# Fitting a minibinder to an ASCH domain protein

The binder covers a patch of strands and loops on an ASCH domain-containing protein from Alphaproteobacteria. The strands present mainly hydrophobic side chains, bordered by a loop with exposed backbone and another rich in charge.

Target sequence: MVAYSFAPMFAEAVASLAKRQTVRAFRKRHARPGEALQLYTSMRTRSCRKLLAVDPVCVDLRHILIAHGALQPLFISIEGRDLDRDEIEAFAIADGFGGGAEPDGLAADRMADFWLRHHGAESFGGVVIRWEPRA

Starting design, a 93-residue minibinder: DEDEEILGLLFKIFVRKFVKKYGMKPVIKVPLPNGFFMIFESEDAEAFLTFVRLENGKYRVILLLNYKDKNGNIKNKSKEKILTEEEIRKEAQ

Computed backbone of the complex, before any changes:
Amino acid sequence: MVAYSFAPMFAEAVASLAKRQTVRAFRKRHARPGEALQLYTSMRTRSCRKLLAVDPVCVDLRHILIAHGALQPLFISIEGRDLDRDEIEAFAIADGFGGGAEPDGLAADRMADFWLRHHGAESFGGVVIRWEPRA
Amino acid sequence: DEDEEILGLLFKIFVRKFVKKYGMKPVIKVPLPNGFFMIFESEDAEAFLTFVRLENGKYRVILLLNYKDKNGNIKNKSKEKILTEEEIRKEAQ
Repeated sequence: MVAYSFAPMFAEAVASLAKRQTVRAFRKRHARPGEALQLYTSMRTRSCRKLLAVDPVCVDLRHILIAHGALQPLFISIEGRDLDRDEIEAFAIADGFGGGAEPDGLAADRMADFWLRHHGAESFGGVVIRWEPRA
Repeated sequence: DEDEEILGLLFKIFVRKFVKKYGMKPVIKVPLPNGFFMIFESEDAEAFLTFVRLENGKYRVILLLNYKDKNGNIKNKSKEKILTEEEIRKEAQ
């Protein structure tokens, strides 16, 4: 069983299951398919809370590369398969960068801006973890 | 070992092509589980190159080229090639 913490900006999306994936740096242990996940927000504060009443199950763990170009701000490759423009947009929406029912601009651009601010312009190598609610 | 040798040859082929033929500089090289990824850049263009070894022993090379045309519009081209070790060795020499 593995725990993941989310910034407050993602809490509602995780709690509603609109966001069912997260990208994380490499570490000794990530959730594997079949394992339960504990998902929290604000883990080191008084606002710490569990985002889902029933722990969801990991369904996928894959290596991911995120990179940034001057002309294409967000580039994604998952285990050597490069995502096309529409797939990148869908990935960004699934990762919590959607704009509601009528989004202004592209989710990919919002994700690229967030990623650049928090990780810089260097490429990022890590994993993408996906989960589903228990049946 | 042999997989690293072949990926090394692919790296040399494409570095030479993009640097010498297209005047683009490599800015990133990152390892992948079974290959590597590169970005090349020039003033008006960028290239994303992904190289991976497939389960069948062949190699997939994927190029995404983004560039500005004369009107400033961003255009792209994507190309994929599946290569054998023999083809890679021939191209490297």

All structures and changes in binding here are computed, not measured in the lab. Each mutant is made from, and compared with, the current lead, the best design so far. Target residues are marked as such, and all others are the binder's.

## The hydrophobic strands and their rim

F37 lies against target L65, A67 and F75, while N66 touches target L71 and hydrogen-bonds to target Q72. What does F37Y + N66L do?

Result: Predicted binding is much weaker, and no reliable complex emerges. Tyrosine may push a hydroxyl into a greasy site, and leucine cannot make asparagine's hydrogen bond. Either could be responsible.

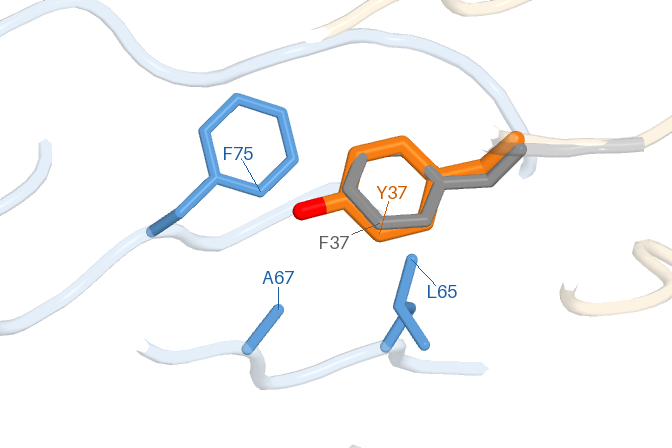
F37Y is overlaid on the earlier pose, with the old side chain gray, the new one orange and target L65, A67 and F75 blue. These views use one predicted model apiece and draw its polar contacts as dashes; the discussion ignores those that don't recur across predictions.

I39 only grazes target A67 and H68, and V52 rests on target G80. How does I39Y + V52T fare?

Result: The modelled interface improves, and this mutant becomes the current lead. Y39 meets target G69 and hydrogen-bonds to the backbone of target A70. T52 hardly reaches target G80, while V30 gains contact with target L65. Tyrosine's length and polar tip plausibly suit the exposed backbone, though neither swap is tested alone.

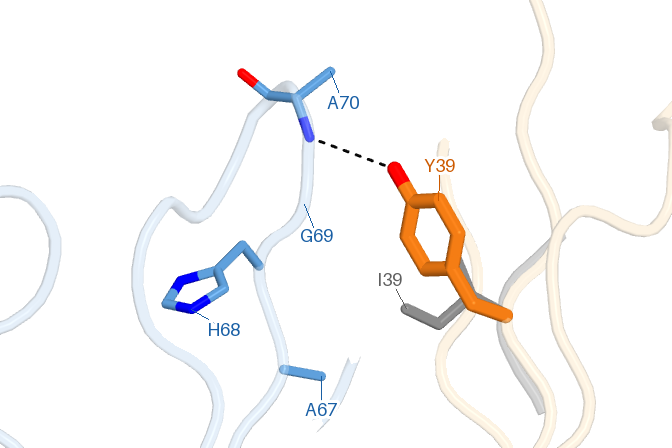
I39Y is shown beside target A67, H68, G69 and A70.

P33, in a loop, sits against target H63, whereas E85, in the second helix, has no stable target contact. What follows from P33A + E85A?

Result: The mutant is predicted to bind more weakly. A33 still touches target H63, and V30 picks up target S123, so the contacts do not explain the loss.

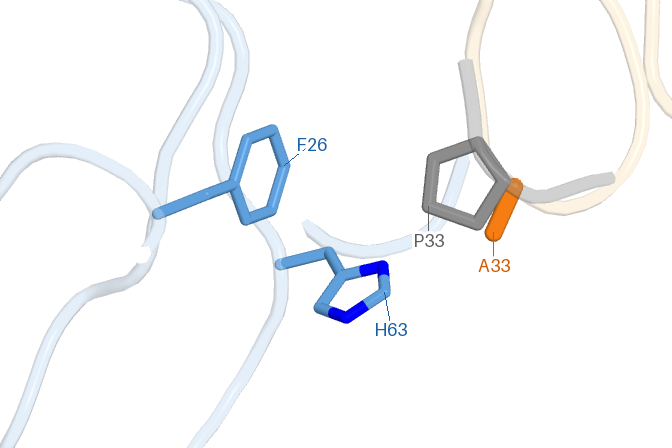
P33A appears with target F26 and H63.

On the second strand, F37 covers target L65, A67 and F75, and E41 just brushes target A70. What happens with F37Y + E41K?

Result: The predicted loss is large, with no dependable placement of the binder. F37Y again fares badly with a different partner swap, which casts suspicion on the hydroxyl without isolating it.

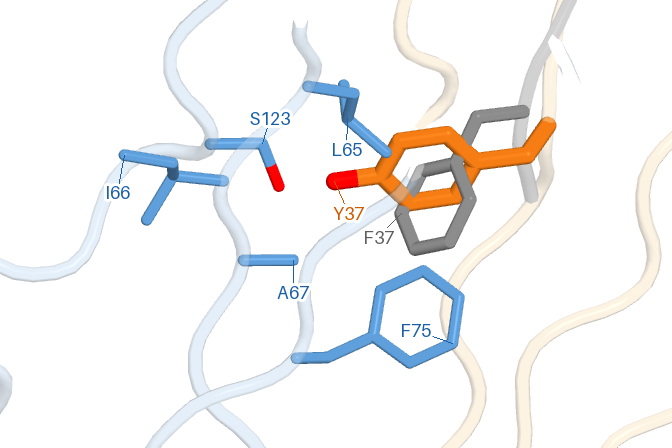
F37Y is laid onto the earlier pose near target L65, A67, F75 and S123.

## Target L71, its loop and nearby surfaces

E46, on the third strand, touches target G69 and L71 and hydrogen-bonds to the backbone of target A70, L71 and Q72. N66, on the fourth, contacts target L71 and Q72. What is the effect of E46M + N66Q?

Result: The modelled interface deteriorates sharply, leaving the binding mode uncertain. A carboxylate is well suited to accepting hydrogen bonds from backbone amides, and methionine probably cannot stand in for it. Glutamine's extra length may also misplace its amide.

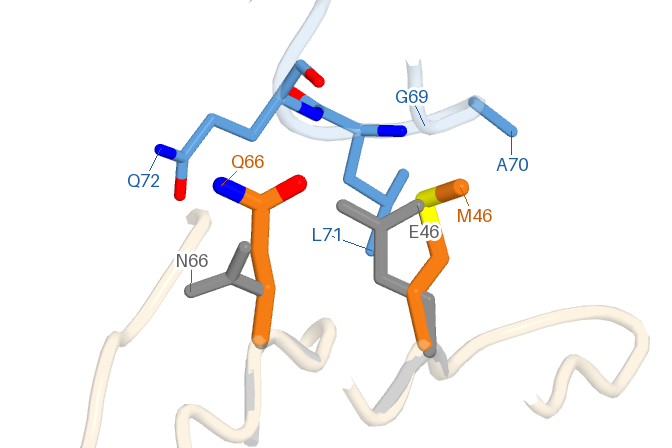
E46M + N66Q is superimposed on the earlier pose beside target G69 to Q72.

Loop residue L32 leans on target L65, while T50 touches target G80 and hydrogen-bonds to target D82. How does L32V + T50S compare?

Result: Predicted binding is far weaker. V32 has no steady partner, and S50 scarcely reaches target D82. V30 also loses target L65, and R60 its hydrogen bond to the backbone of target G80. Both new side chains are smaller and probably leave gaps.

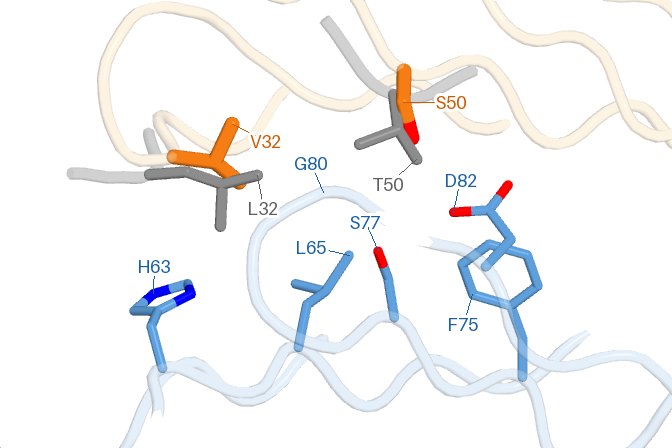
L32V + T50S is shown with target L65, F75, G80 and D82.

F37 sits on target L65, A67 and F75, and N66 engages target L71 and Q72. What about F37M + N66Q?

Result: There is a large predicted loss and no trustworthy complex. Methionine is hydrophobic and glutamine keeps the amide, so shape or length seems to matter at one or both positions.

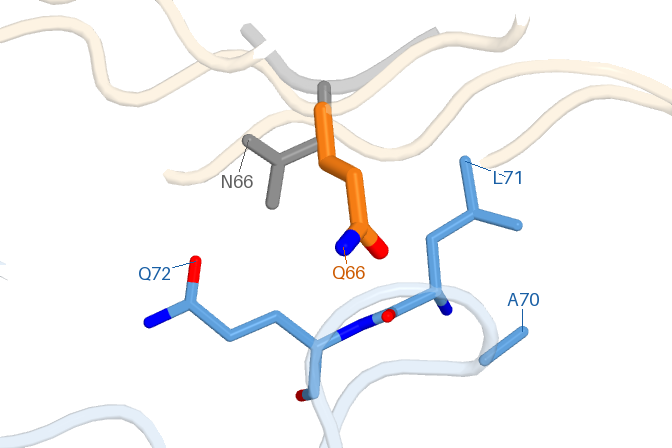
N66Q is placed on the earlier pose by target A70, L71 and Q72.

## The charged patch and the loop backbone

R60 hydrogen-bonds to the backbone of target G80 and lies against target R81 despite their like charges. E80 forms a salt bridge with that same target arginine. What does R60K + E80P bring?

Result: The mutant is predicted to bind much more weakly, and its position is unresolved. Proline removes the charge and may distort the fifth strand, while lysine may not reproduce arginine's hydrogen bonding.

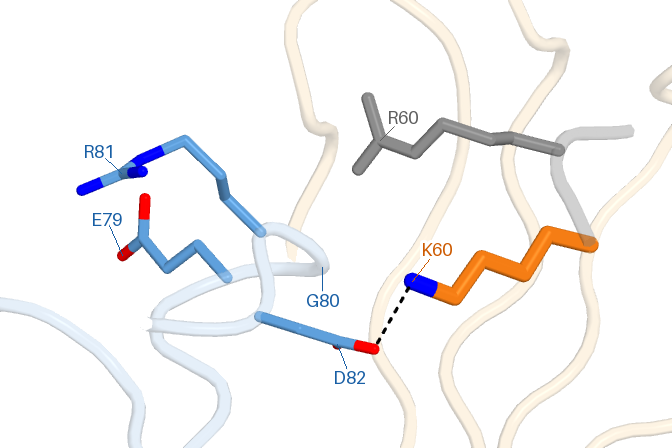
R60K is drawn with target E79, G80, R81 and D82.

F37 contacts target L65, A67 and F75, and I62, on the fourth strand, rests against target R81 and D82. How does F37A + I62R turn out?

Result: Predicted binding is much weaker, with no credible arrangement of the partners. Alanine probably leaves a hollow where the ring was, but this pair alone cannot separate that from the arginine's effect.

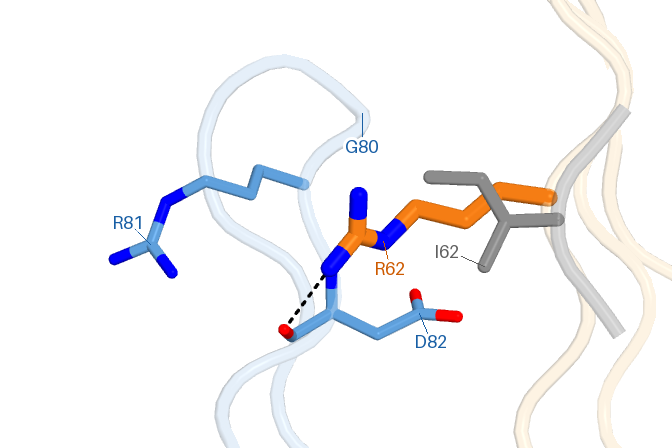
I62R appears beside target G80, R81 and D82.

I28, on the first strand, only skims target S123, while E46 hydrogen-bonds to the backbone of target A70 to Q72. What comes of I28V + E46P?

Result: A large predicted loss follows, and the binder finds no settled position. Proline lacks the carboxylate and fits poorly in a strand, making it the likelier cause, although I28V is not ruled out.

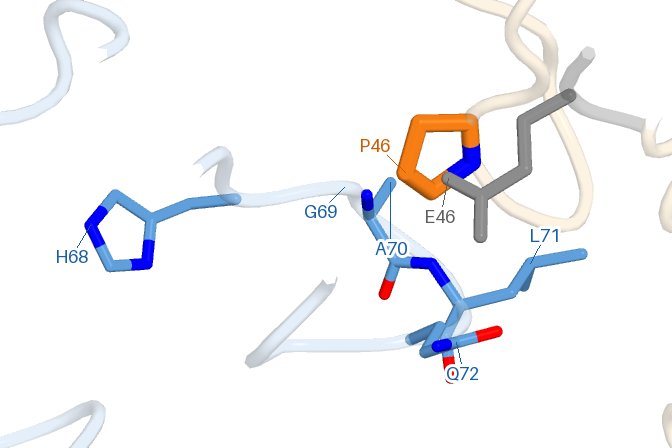
E46P is overlaid on the earlier pose next to target H68 to Q72.

E46 holds the backbone of target A70 to Q72, and E80 pairs with target R81. What if E46K + E80R reverses both charges?

Result: The modelled interface deteriorates greatly, and no contacts can be assigned reliably. Lysine cannot accept glutamate's hydrogen bonds, and R80 probably repels target R81.

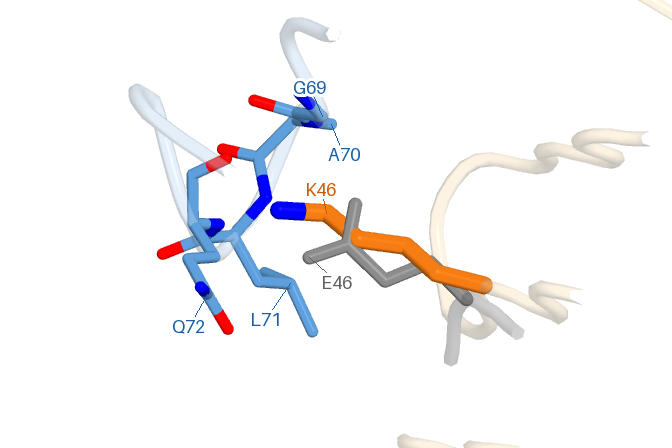
E46K is set on the earlier pose beside target G69, A70, L71 and Q72.

I62 lies against target R81 and D82, while its neighbour L63 makes no lasting contact with the target. What does I62R + L63V do?

Result: Predicted binding is stronger, and both swaps join the current lead. R62 still touches target R81 and now forms a salt bridge with target D82, while P33 gains target F26. In exchange, V30 leaves target L65, T50 loses its hydrogen bond to target D82, and R60 loses its bond to the backbone of target G80. The new charge pair plausibly outweighs these losses, though V63 may help indirectly. Since arginine is tolerated here, F37A looks the likelier culprit in F37A + I62R.

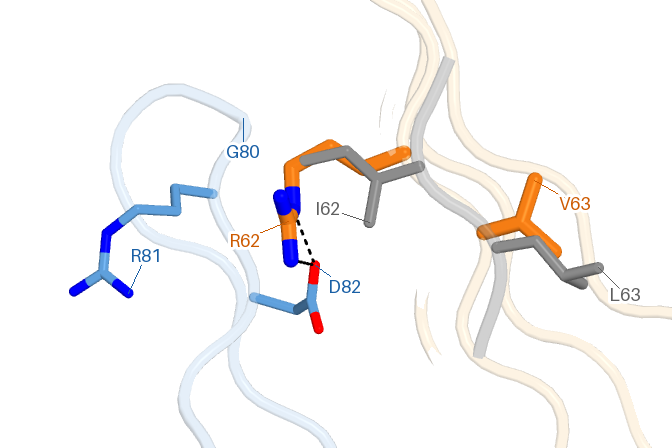
I62R + L63V is shown with target G80, R81 and D82.

## Around target F75

L32 touches target L65, and F48, on the third strand, spans target G69, Q72 and F75. How does L32F + F48L fare?

Result: The mutant is predicted to bind far more weakly, with no well-defined complex. Both positions stay hydrophobic, so fit is the probable issue: phenylalanine may crowd position 32, and leucine may cover less than the ring did at 48.

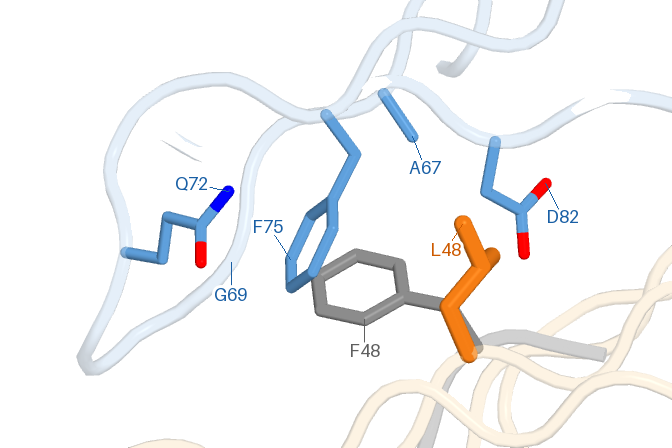
F48L is drawn among target A67, G69, Q72 and F75.

V30, on the first strand, now only grazes target S123, and T50 rests on target G80. What follows from V30S + T50V?

Result: The modelled interface improves, making this mutant the current lead. S30 hydrogen-bonds to target S123, and V50 contacts target F75 as well as G80. F37 also reaches target S123, while R62 no longer rests on target R81. Valine keeps threonine's branched shape, which serine lacked, and drops a hydroxyl that had already lost its bond to target D82. That probably suits the nearby aromatic ring, but either swap could account for the predicted gain.

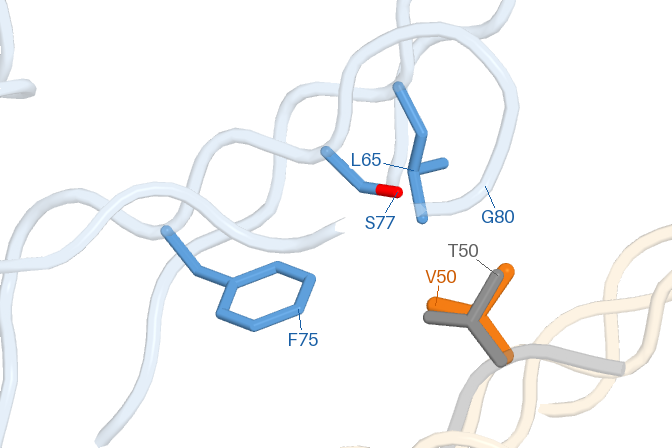
T50V appears with target L65, F75, S77 and G80.

F48 lies across target G69, Q72 and F75, and N66 touches target L71 while hydrogen-bonding to target Q72. What is the effect of F48I + N66F?

Result: Predicted binding is much weaker, and the binder cannot be placed with confidence. Isoleucine may be a poor substitute for a flat ring at 48, while phenylalanine at 66 adds bulk and gives up the hydrogen bond.

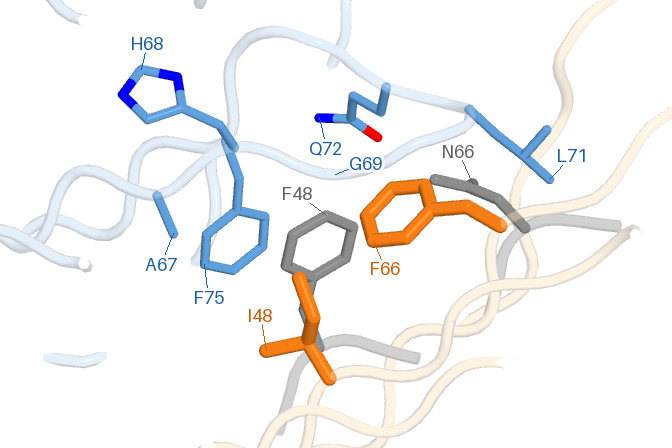
F48I + N66F is superimposed on the earlier pose near target G69, L71, Q72 and F75.

E46 binds the backbone of target A70 to Q72, and T52, further along the same strand, hardly meets target G80. How does E46Y + T52Y compare?

Result: The predicted loss is large, and no convincing complex forms. Tyrosine probably cannot gather several backbone amides as a carboxylate does, in keeping with the methionine, proline and lysine mutants. A bulky ring at 52 may also crowd the target.

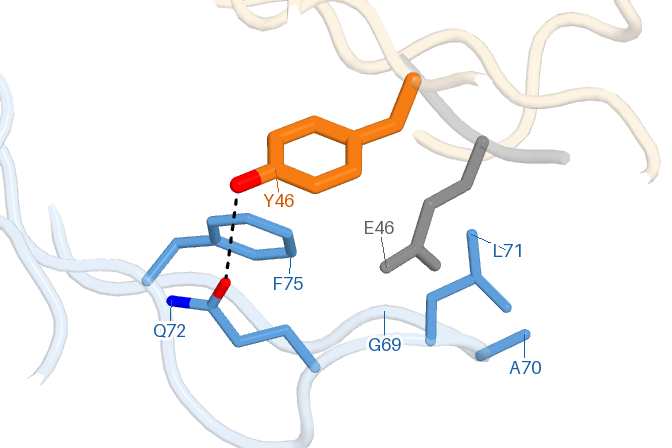
E46Y is shown beside target G69 to Q72 and F75.

## What this target wants from a binder

The best design carries I39Y + V52T, I62R + L63V and V30S + T50V. It is predicted to bind far more tightly than the starting design, and its interface is modelled with confidence.

Final design: DEDEEILGLLFKIFVRKFVKKYGMKPVIKSPLPNGFFMYFESEDAEAFLVFTRLENGKYRVRVLLNYKDKNGNIKNKSKEKILTEEEIRKEAQ

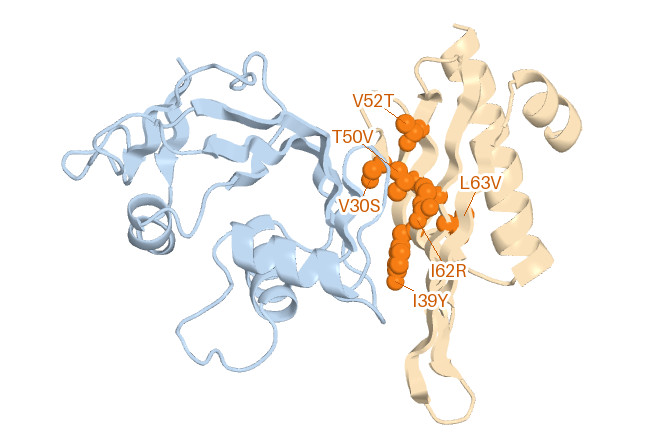
The final complex has the target in pale blue and the binder in pale orange, with side chains that differ from the start as orange spheres.

The predictions favor a closely fitted hydrophobic centre over target L65, A67 and F75, with phenylalanines at 37 and 48 supported by L32, V50 and L64. At the edge, P33 meets target F26 and H63, and a small polar side chain at 30 can hydrogen-bond to target S123.

Along the loop from target G69 to Q72, they favor hydrogen-bonding partners: glutamate at 46 and tyrosine at 39 for the backbone, and asparagine at 66 for target Q72, with K68 and I74 against target L71. At the charged patch they favor complementary pairs, R62 with target D82 and E80 with target R81, while R60 bonds to the backbone of target E79.

The predictions disfavor mutants that replace either central ring, remove the carboxylate at 46 or 80, exchange N66, or resize L32, even when the substitute is chemically similar. Because every swap comes in a pair, these preferences are inferences, best supported at 37 and 46, where several different replacements all accompany large predicted losses.